Interviewer: The target is UPF0102 protein EDM75_01000, from the Bacteroidota/Chlorobiota group.

Target sequence: MGTLETGKLGERLAAGYLESKGFRILDRNWRESHGELDIVALDGTTLVFIEVKYRSDENFTDIQHAISHGKVRSLKKYAQKYMYKTDVFYEEIRFDFIGILPNSDGTHRIIHDPDYISWSS

Starting nanobody, numbered sequentially: EVKLVESGGGLVQPGGSLRLSCAASGSTGIFNLMGWYRQTPGKQRDLVADILLSGSTDYGDSVKGRFTISRDNTKNTVYLQMNSLKPEDTAVYYCYGFLLGSGLYWGQGTQVTVSS

Structure prediction before any mutation:
Amino acid sequence: MGTLETGKLGERLAAGYLESKGFRILDRNWRESHGELDIVALDGTTLVFIEVKYRSDENFTDIQHAISHGKVRSLKKYAQKYMYKTDVFYEEIRFDFIGILPNSDGTHRIIHDPDYISWSS
Amino acid sequence: EVKLVESGGGLVQPGGSLRLSCAASGSTGIFNLMGWYRQTPGKQRDLVADILLSGSTDYGDSVKGRFTISRDNTKNTVYLQMNSLKPEDTAVYYCYGFLLGSGLYWGQGTQVTVSS
């Protein structure tokens, strides 16, 4: 048996979730130079940059660990590049996190943490 | 009990066509995402195609332009039209679906063999 590439599946699961919440998906895996944005979407007039993680466990420390200062700076940098290139109308921006966690019974749950990065700090 | 059941696999000559179906039963809702992965023995499952409830689609690079995914939400069913089949398309094709609030489901697989 081969293994499943969970990164791509995770992003499609997150896209389905976001659409069910009324988001309009603009881009997936937007790449610029050496970095990328997982999902870019509109929540009304808010341009939202979404980081997606497919987690193997439920440890909140792992979620907090994924939000390093270097990661935050990189995300803001690539969000700025996206904003420079896009023609989409928006009034605000926001960074969201989506975690997809397997339950012990084979089902999955989604953790959506809106506005998890402060743009000004 | 939620189940995904694939059908439509079989043996076909190169250049031929097949249409796979995957019907969901036991669900109290409509799947947010349905699609297909394929696997040859000893290898990783590769994305073939998937489709969101909105109709937004994604395709594996090796099947773009030859395969078309569609869904019928009234029947909770996803379809894969496979045209211009090549020996490299030989694999077990697994249906999958994500039901929001419940989780990810996989079918048992259907064999597709492309051989002259």
């Amino acid at each position: 048996m081969g293994t499943l590439e969970t990164g791509k599946l995770g992003e499609r699961l997150a896209a389905g979730y976001l659409e069910s919440k009324g988001f309009r998906i603009l881009d997936r895996n937007w790449r610029e130079s050496h970095g990328e944005l997982d999902i870019v979407a509109l929540d009304g007039t808010t341009l939202v940059f979404i980081e997606v993680k497919y987690r193997s466990d439920e440890n909140f420390t792992d979620i907090q660990h994924a939000i390093s200062h270097g990661k935050v700076r990189s995300l803001k940098k690539y969000a700025q590049k996206y904003m420079y290139k896009t023609d989409v109308f928006y009034e605000e921006i926001r960074f969201d996190f989506i975690g997809i966690l397997p339950n012990s019974d084979g089902t999955h749950r989604i953790i959506h943490d809106p506005d998890y990065i402060s743009w000004s700090s | 009990e939620v189940k995904l059941v694939e059908s439509g696999g079989g043996l076909v000559q190169p250049g031929g066509s097949l249409r796979l179906s995957c019907a969901a039963s036991g669900s109290t809702g409509i799947f947010n995402l349905m699609g297909w992965y394929r696997q040859t023995p000893g290898k990783q499952r590769d994305l073939v195609a998937d489709i969101l409830l909105s109709g937004s689609t994604d395709y594996g690079d090796s099947v773009k332009g030859r395969f078309t995914i569609s869904r019928d939400n009234t029947k909770n069913t996803v379809y894969l039209q496979m045209n211009s089949l090549k020996p490299e398309d030989t694999a077990v094709y697994y249906c999958y679906g994500f039901l929001l609030g419940s989780g990810l489901y996989w079918g048992q697989g259907t064999q597709v063999t492309v051989s002259s």

Designer: Every structure and outcome here is computed, and no binder has been made or measured.

Interviewer: Take L52P. The binder's Leu52, in CDR2, rests against the target's Arg12, Ala15 and Glu19. What happens?

Designer: Predicted binding is much weaker, with no reliable pose. Proline probably constrains the backbone and cannot cover that helix surface as leucine does.

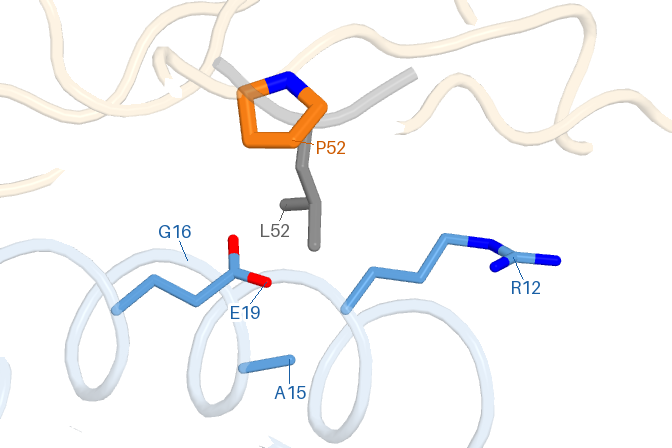
L52P beside target Arg12, Ala15, Gly16 and Glu19, with the old side chain gray, the new orange and the target blue. Each close-up shows one of several predicted models, with close polar atoms joined by dashes; a bond that most other predictions lack is treated as absent in the text.

Interviewer: And L53I/D58E? In CDR2, Leu53 has no consistent contact, while Asp58 touches target Arg12 and forms a salt bridge with Arg28.

Designer: It ranks about level, so the starting sequence remains the working design. Ile53 makes a backbone hydrogen bond to Glu19 and Glu58 keeps the bridge, but binder Ser56 loses its bond to Arg12. Gains and losses may cancel.

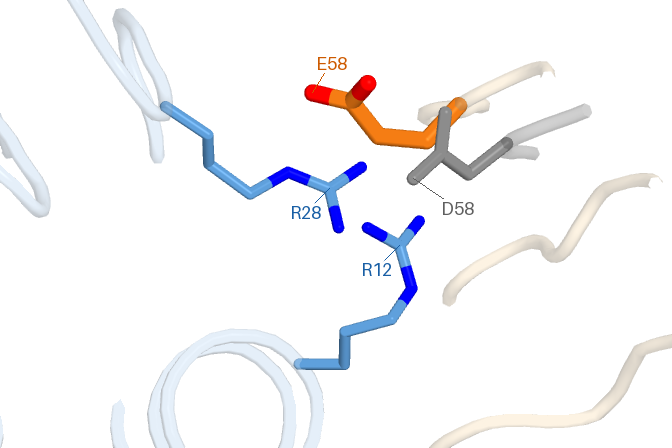
D58E with target Arg12 and Arg28.

Interviewer: What about L52I/Y96G, changing Leu52 along with CDR3's Tyr96, which lies against target Leu9?

Designer: The mutant ranks far lower and has no dependable pose. Isoleucine branches closer to the backbone and glycine removes a ring, so either could spoil the packing.

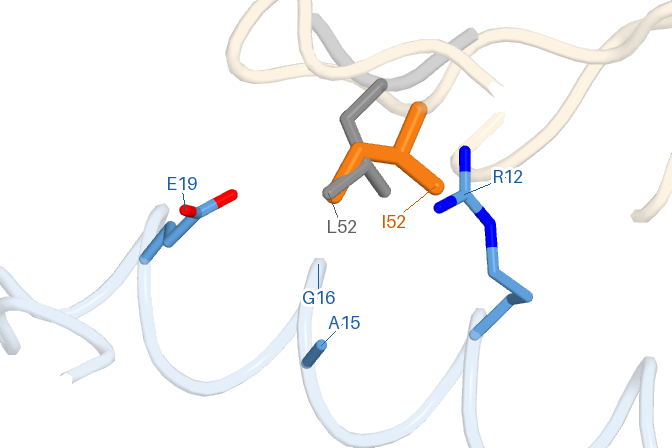
L52I with target Arg12, Ala15, Gly16 and Glu19.

Interviewer: L53I/S56N/D58E repeats the earlier pair and also replaces Ser56, which has that backbone hydrogen bond to Arg12.

Designer: It comes out ahead in the prediction and becomes the working design. Asn56 hydrogen-bonds to target Arg28, while binder Asp50 and Glu58 each bridge both arginines. Since the pair alone changed little, S56N makes the difference in this background, perhaps because its longer amide reaches Arg28.

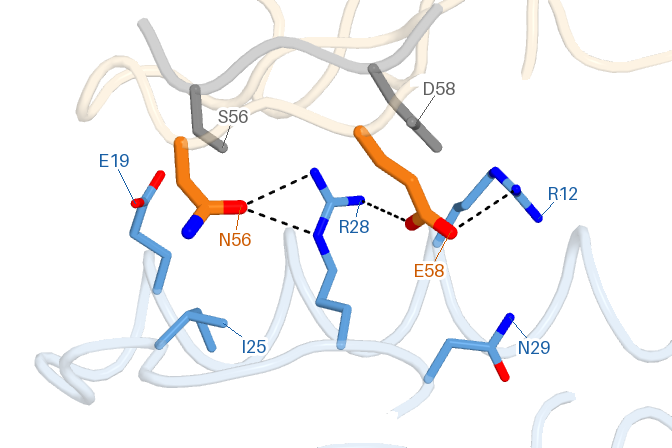
D58E and S56N with target Arg12, Glu19, Ile25, Arg28 and Asn29.

Interviewer: D50L/N56D alters two of those CDR2 residues: Asp50, paired with both arginines, and Asn56, bonded to Arg28.

Designer: The predicted effect is strongly negative, and no trustworthy pose emerges. Leucine cannot form salt bridges, and an acid at 56 may be no substitute, though the two mutations aren't separated.

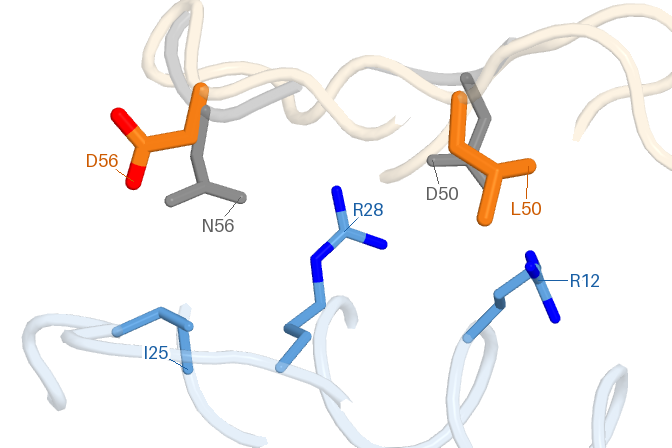
D50L and N56D overlaid on the earlier pose, with target Arg12, Ile25 and Arg28.

Interviewer: How does N56R/L100R/G103S fare? Besides Asn56 at Arg28, it involves CDR3's Leu100, against target Tyr17, and Gly103, which grazes Gly106 and Thr107.

Designer: It falls far behind in the prediction, with its placement uncertain. Arg56 could repel Arg28, and Arg100 would put a charge into a hydrophobic contact. Any of the three might contribute.

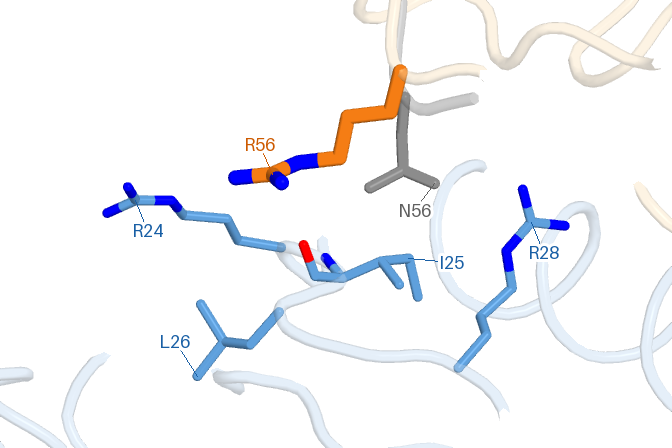
N56R with target Arg24, Ile25, Leu26 and Arg28.

Interviewer: Consider L33Y/L52K. CDR1's Leu33 sits against target Arg12, and Leu52 now touches Ala15 and Glu19.

Designer: That is computed to be highly unfavorable, leaving no settled pose. Tyrosine may crowd Arg12, and lysine would bring positive charge near the target's arginines.

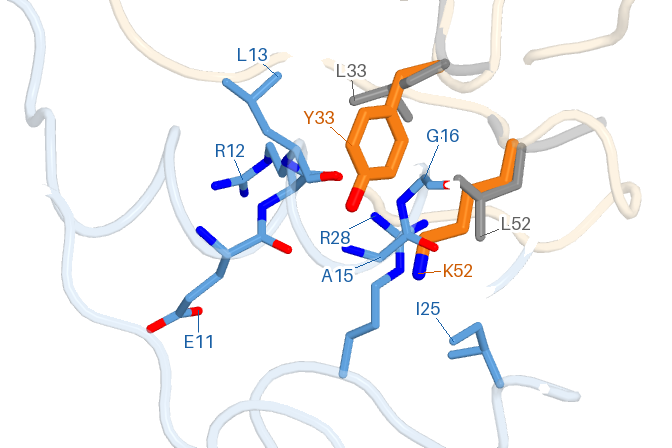
L33Y and L52K overlaid on the earlier pose, with target residues including Arg12, Ala15 and Arg28.

Interviewer: And I53W/Y96E? Ile53 has its backbone bond to Glu19, and Tyr96 by now only brushes target Leu9 and Arg12.

Designer: Predicted binding is stronger, and both mutations enter the working design. Glu96 forms a salt bridge with Arg12, which binder framework residue Tyr37 now hydrogen-bonds to as well, although Glu58 loses its bridges. Trp53 makes little contact, so the new charge pair is the likelier cause, but neither mutation appears alone.

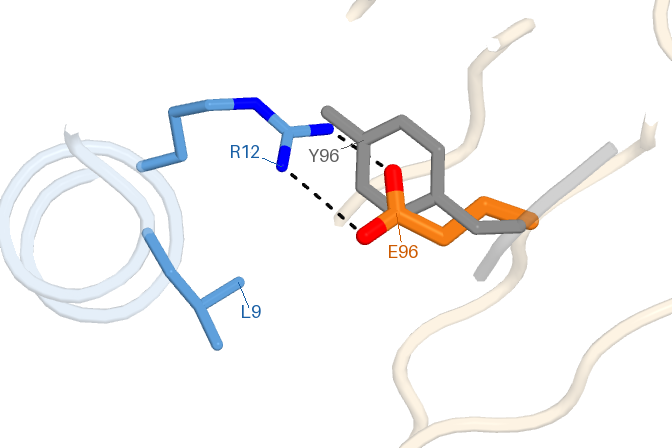
Y96E with target Leu9 and Arg12.

Interviewer: What does L100V do, shortening the side chain that meets target Tyr17?

Designer: It ranks higher and is carried forward. Val100 still touches Tyr17, and binder Trp106 picks up contact with target Leu4. The smaller side chain may seat CDR3 better, but the contacts don't clearly explain the gain.

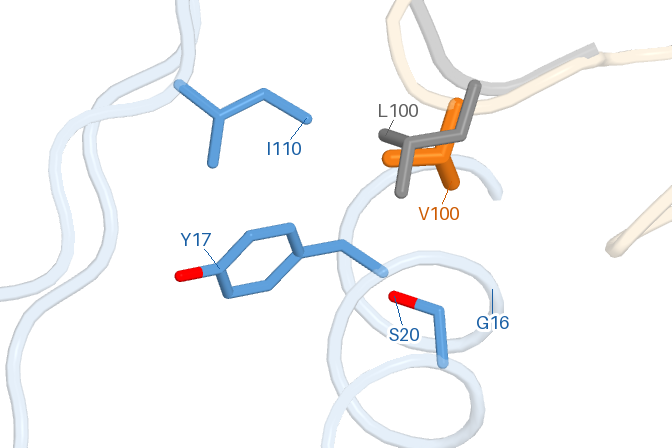
L100V with target Gly16, Tyr17, Ser20 and Ile110.

Interviewer: Now E58N/E96Y/S102G. Glu58 lies along Arg28, Glu96 pairs with Arg12, and CDR3's Ser102 skims target Gly106 and Thr107.

Designer: This mutant ranks much lower, without a credible pose. Removing two acids beside the arginines is a plausible cause, and glycine may also loosen the loop.

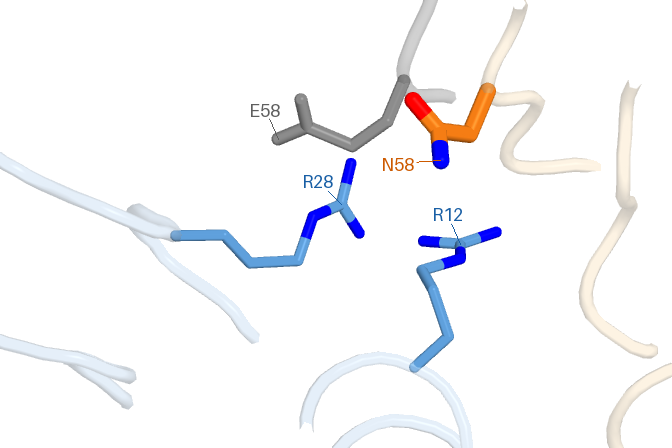
E58N with target Arg12 and Arg28.

Interviewer: What about N32D? Asn32, in CDR1, rests on target Gly16.

Designer: Predicted binding is far weaker, and the pose is unresolved. The shape hardly changes, which points to charge: aspartate may be costly to bury against the helix, or be repelled by nearby Glu19.

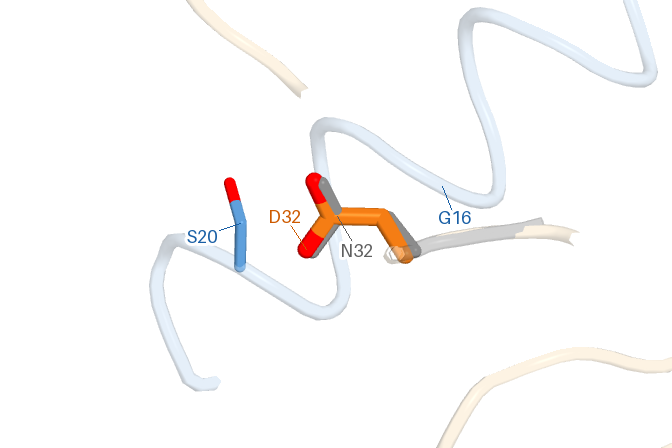
N32D with target Gly16 and Ser20.

Interviewer: N32Y/S102V changes that same asparagine, plus the lightly engaged Ser102.

Designer: The predicted effect is positive, so this becomes the working design. Tyr32 spreads over target Gly16, Glu19 and Ser20, and Val102 restores a backbone-to-backbone hydrogen bond with His108 that the starting design had. Binder Leu33 also gains Leu13, and Val100 gains Ser20. Glycine probably leaves room for a ring, and valine favors a strand-like backbone, so either mutation could help.

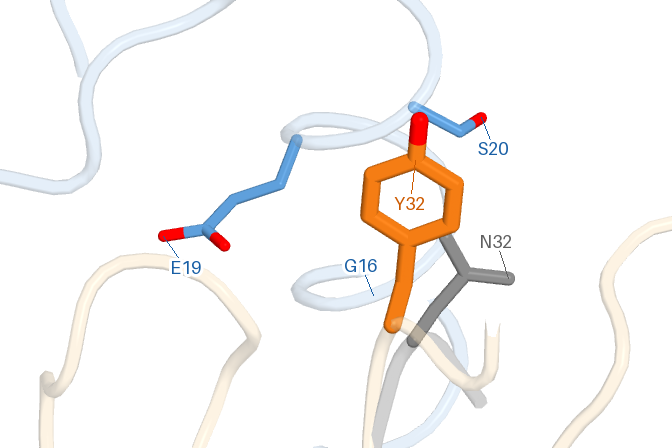
N32Y with target Gly16, Glu19 and Ser20.

Interviewer: And L33N/V102N, with Leu33 touching Arg12 and Leu13, and Val102 bonded to His108?

Designer: It comes out well behind in the prediction. Asn33 hydrogen-bonds to Arg12 but gives up Leu13, while Asn102 loses the His108 bond and just grazes Thr107. The new polar contacts apparently don't repay those losses.

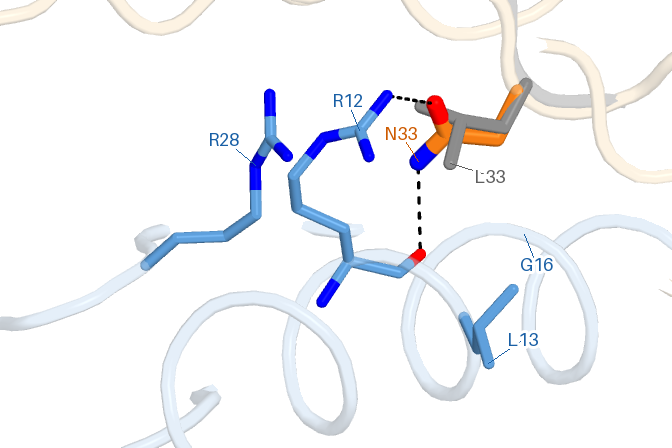
L33N with target Arg12, Leu13, Gly16 and Arg28.

Interviewer: Take D50E/G103D. Asp50 bridges both arginines, and Gly103 lightly touches target Gly106, Thr107 and His108.

Designer: The pair is computed to be very unfavorable, with no convincing pose. Glu50 keeps the charge, so its extra length may be the trouble, or the loop may need glycine at 103.

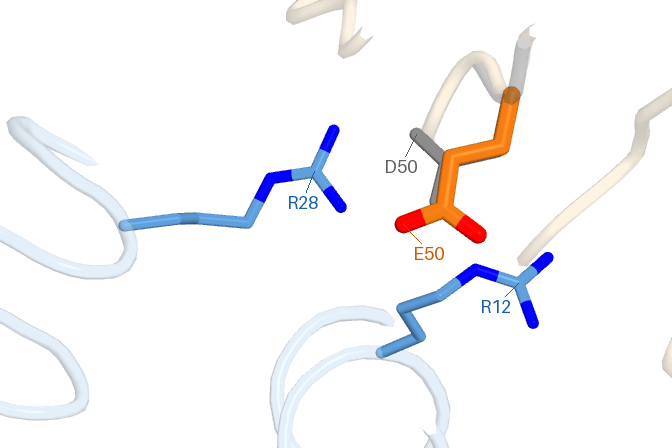
D50E overlaid on the earlier pose, with target Arg12 and Arg28.

Interviewer: How about L52I/L104D? Leu52 now contacts target Ala15, Glu19, Ile25 and Arg28, and CDR3's Leu104 contacts Leu9, Leu13 and His108.

Designer: It ranks far lower and cannot be placed reliably. Aspartate would be poorly suited to a patch of leucines, and isoleucine may again be the wrong shape at 52.

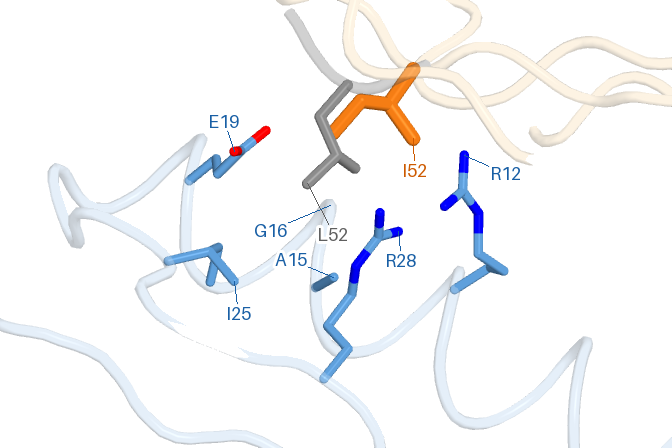
L52I with target Arg12, Ala15, Gly16, Glu19, Ile25 and Arg28.

Interviewer: And L52G/E96S, replacing that same leucine and the glutamate paired with Arg12?

Designer: The predicted effect is sharply negative, with no clear pose. The mutations remove a packing side chain and a salt bridge, and both losses probably matter.

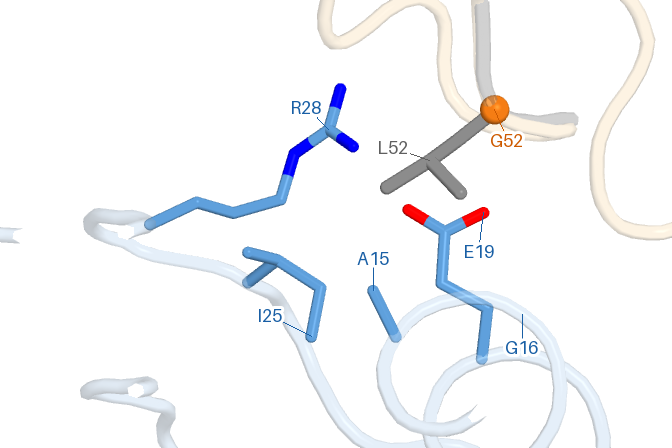
L52G overlaid on the earlier pose, with target Ala15, Gly16, Glu19, Ile25 and Arg28.

Interviewer: Which design is best overall?

Designer: The one carrying N32Y/L53W/S56N/D58E/Y96E/L100V/S102V. It ranks far above the start, and its interface is predicted with confidence.

Final sequence: EVKLVESGGGLVQPGGSLRLSCAASGSTGIFYLMGWYRQTPGKQRDLVADILWSGNTEYGDSVKGRFTISRDNTKNTVYLQMNSLKPEDTAVYYCEGFLVGVGLYWGQGTQVTVSS

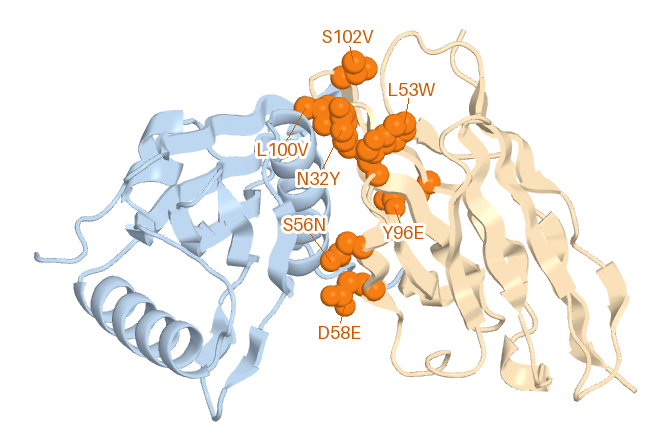
The final complex, target pale blue and binder pale orange, with side chains that differ from the start as orange spheres.

Interviewer: What does this target want from a binder?

Designer: The predictions favor acidic and polar partners for its Arg12 and Arg28: the binder's Asp50 bridging both, Glu96 and Tyr37 at Arg12, and Asn56 and Glu58 at Arg28. Around them, they favor close packing by uncharged side chains: Leu52 against Ala15 and Ile25, Tyr32 over Gly16, Val100 against Tyr17, and Leu33, Phe98 and Leu104 on Leu13. Hydrogen bonds from Ser54 to Glu19, and from Val102's backbone to His108, secure the edges.

They argue against replacing Leu52, stripping acids away from the arginines, or putting charge at the binder's packing positions 32, 100 and 104. Only L52P and N32D show such penalties in isolation, so the other cautions are inferred from combined mutations.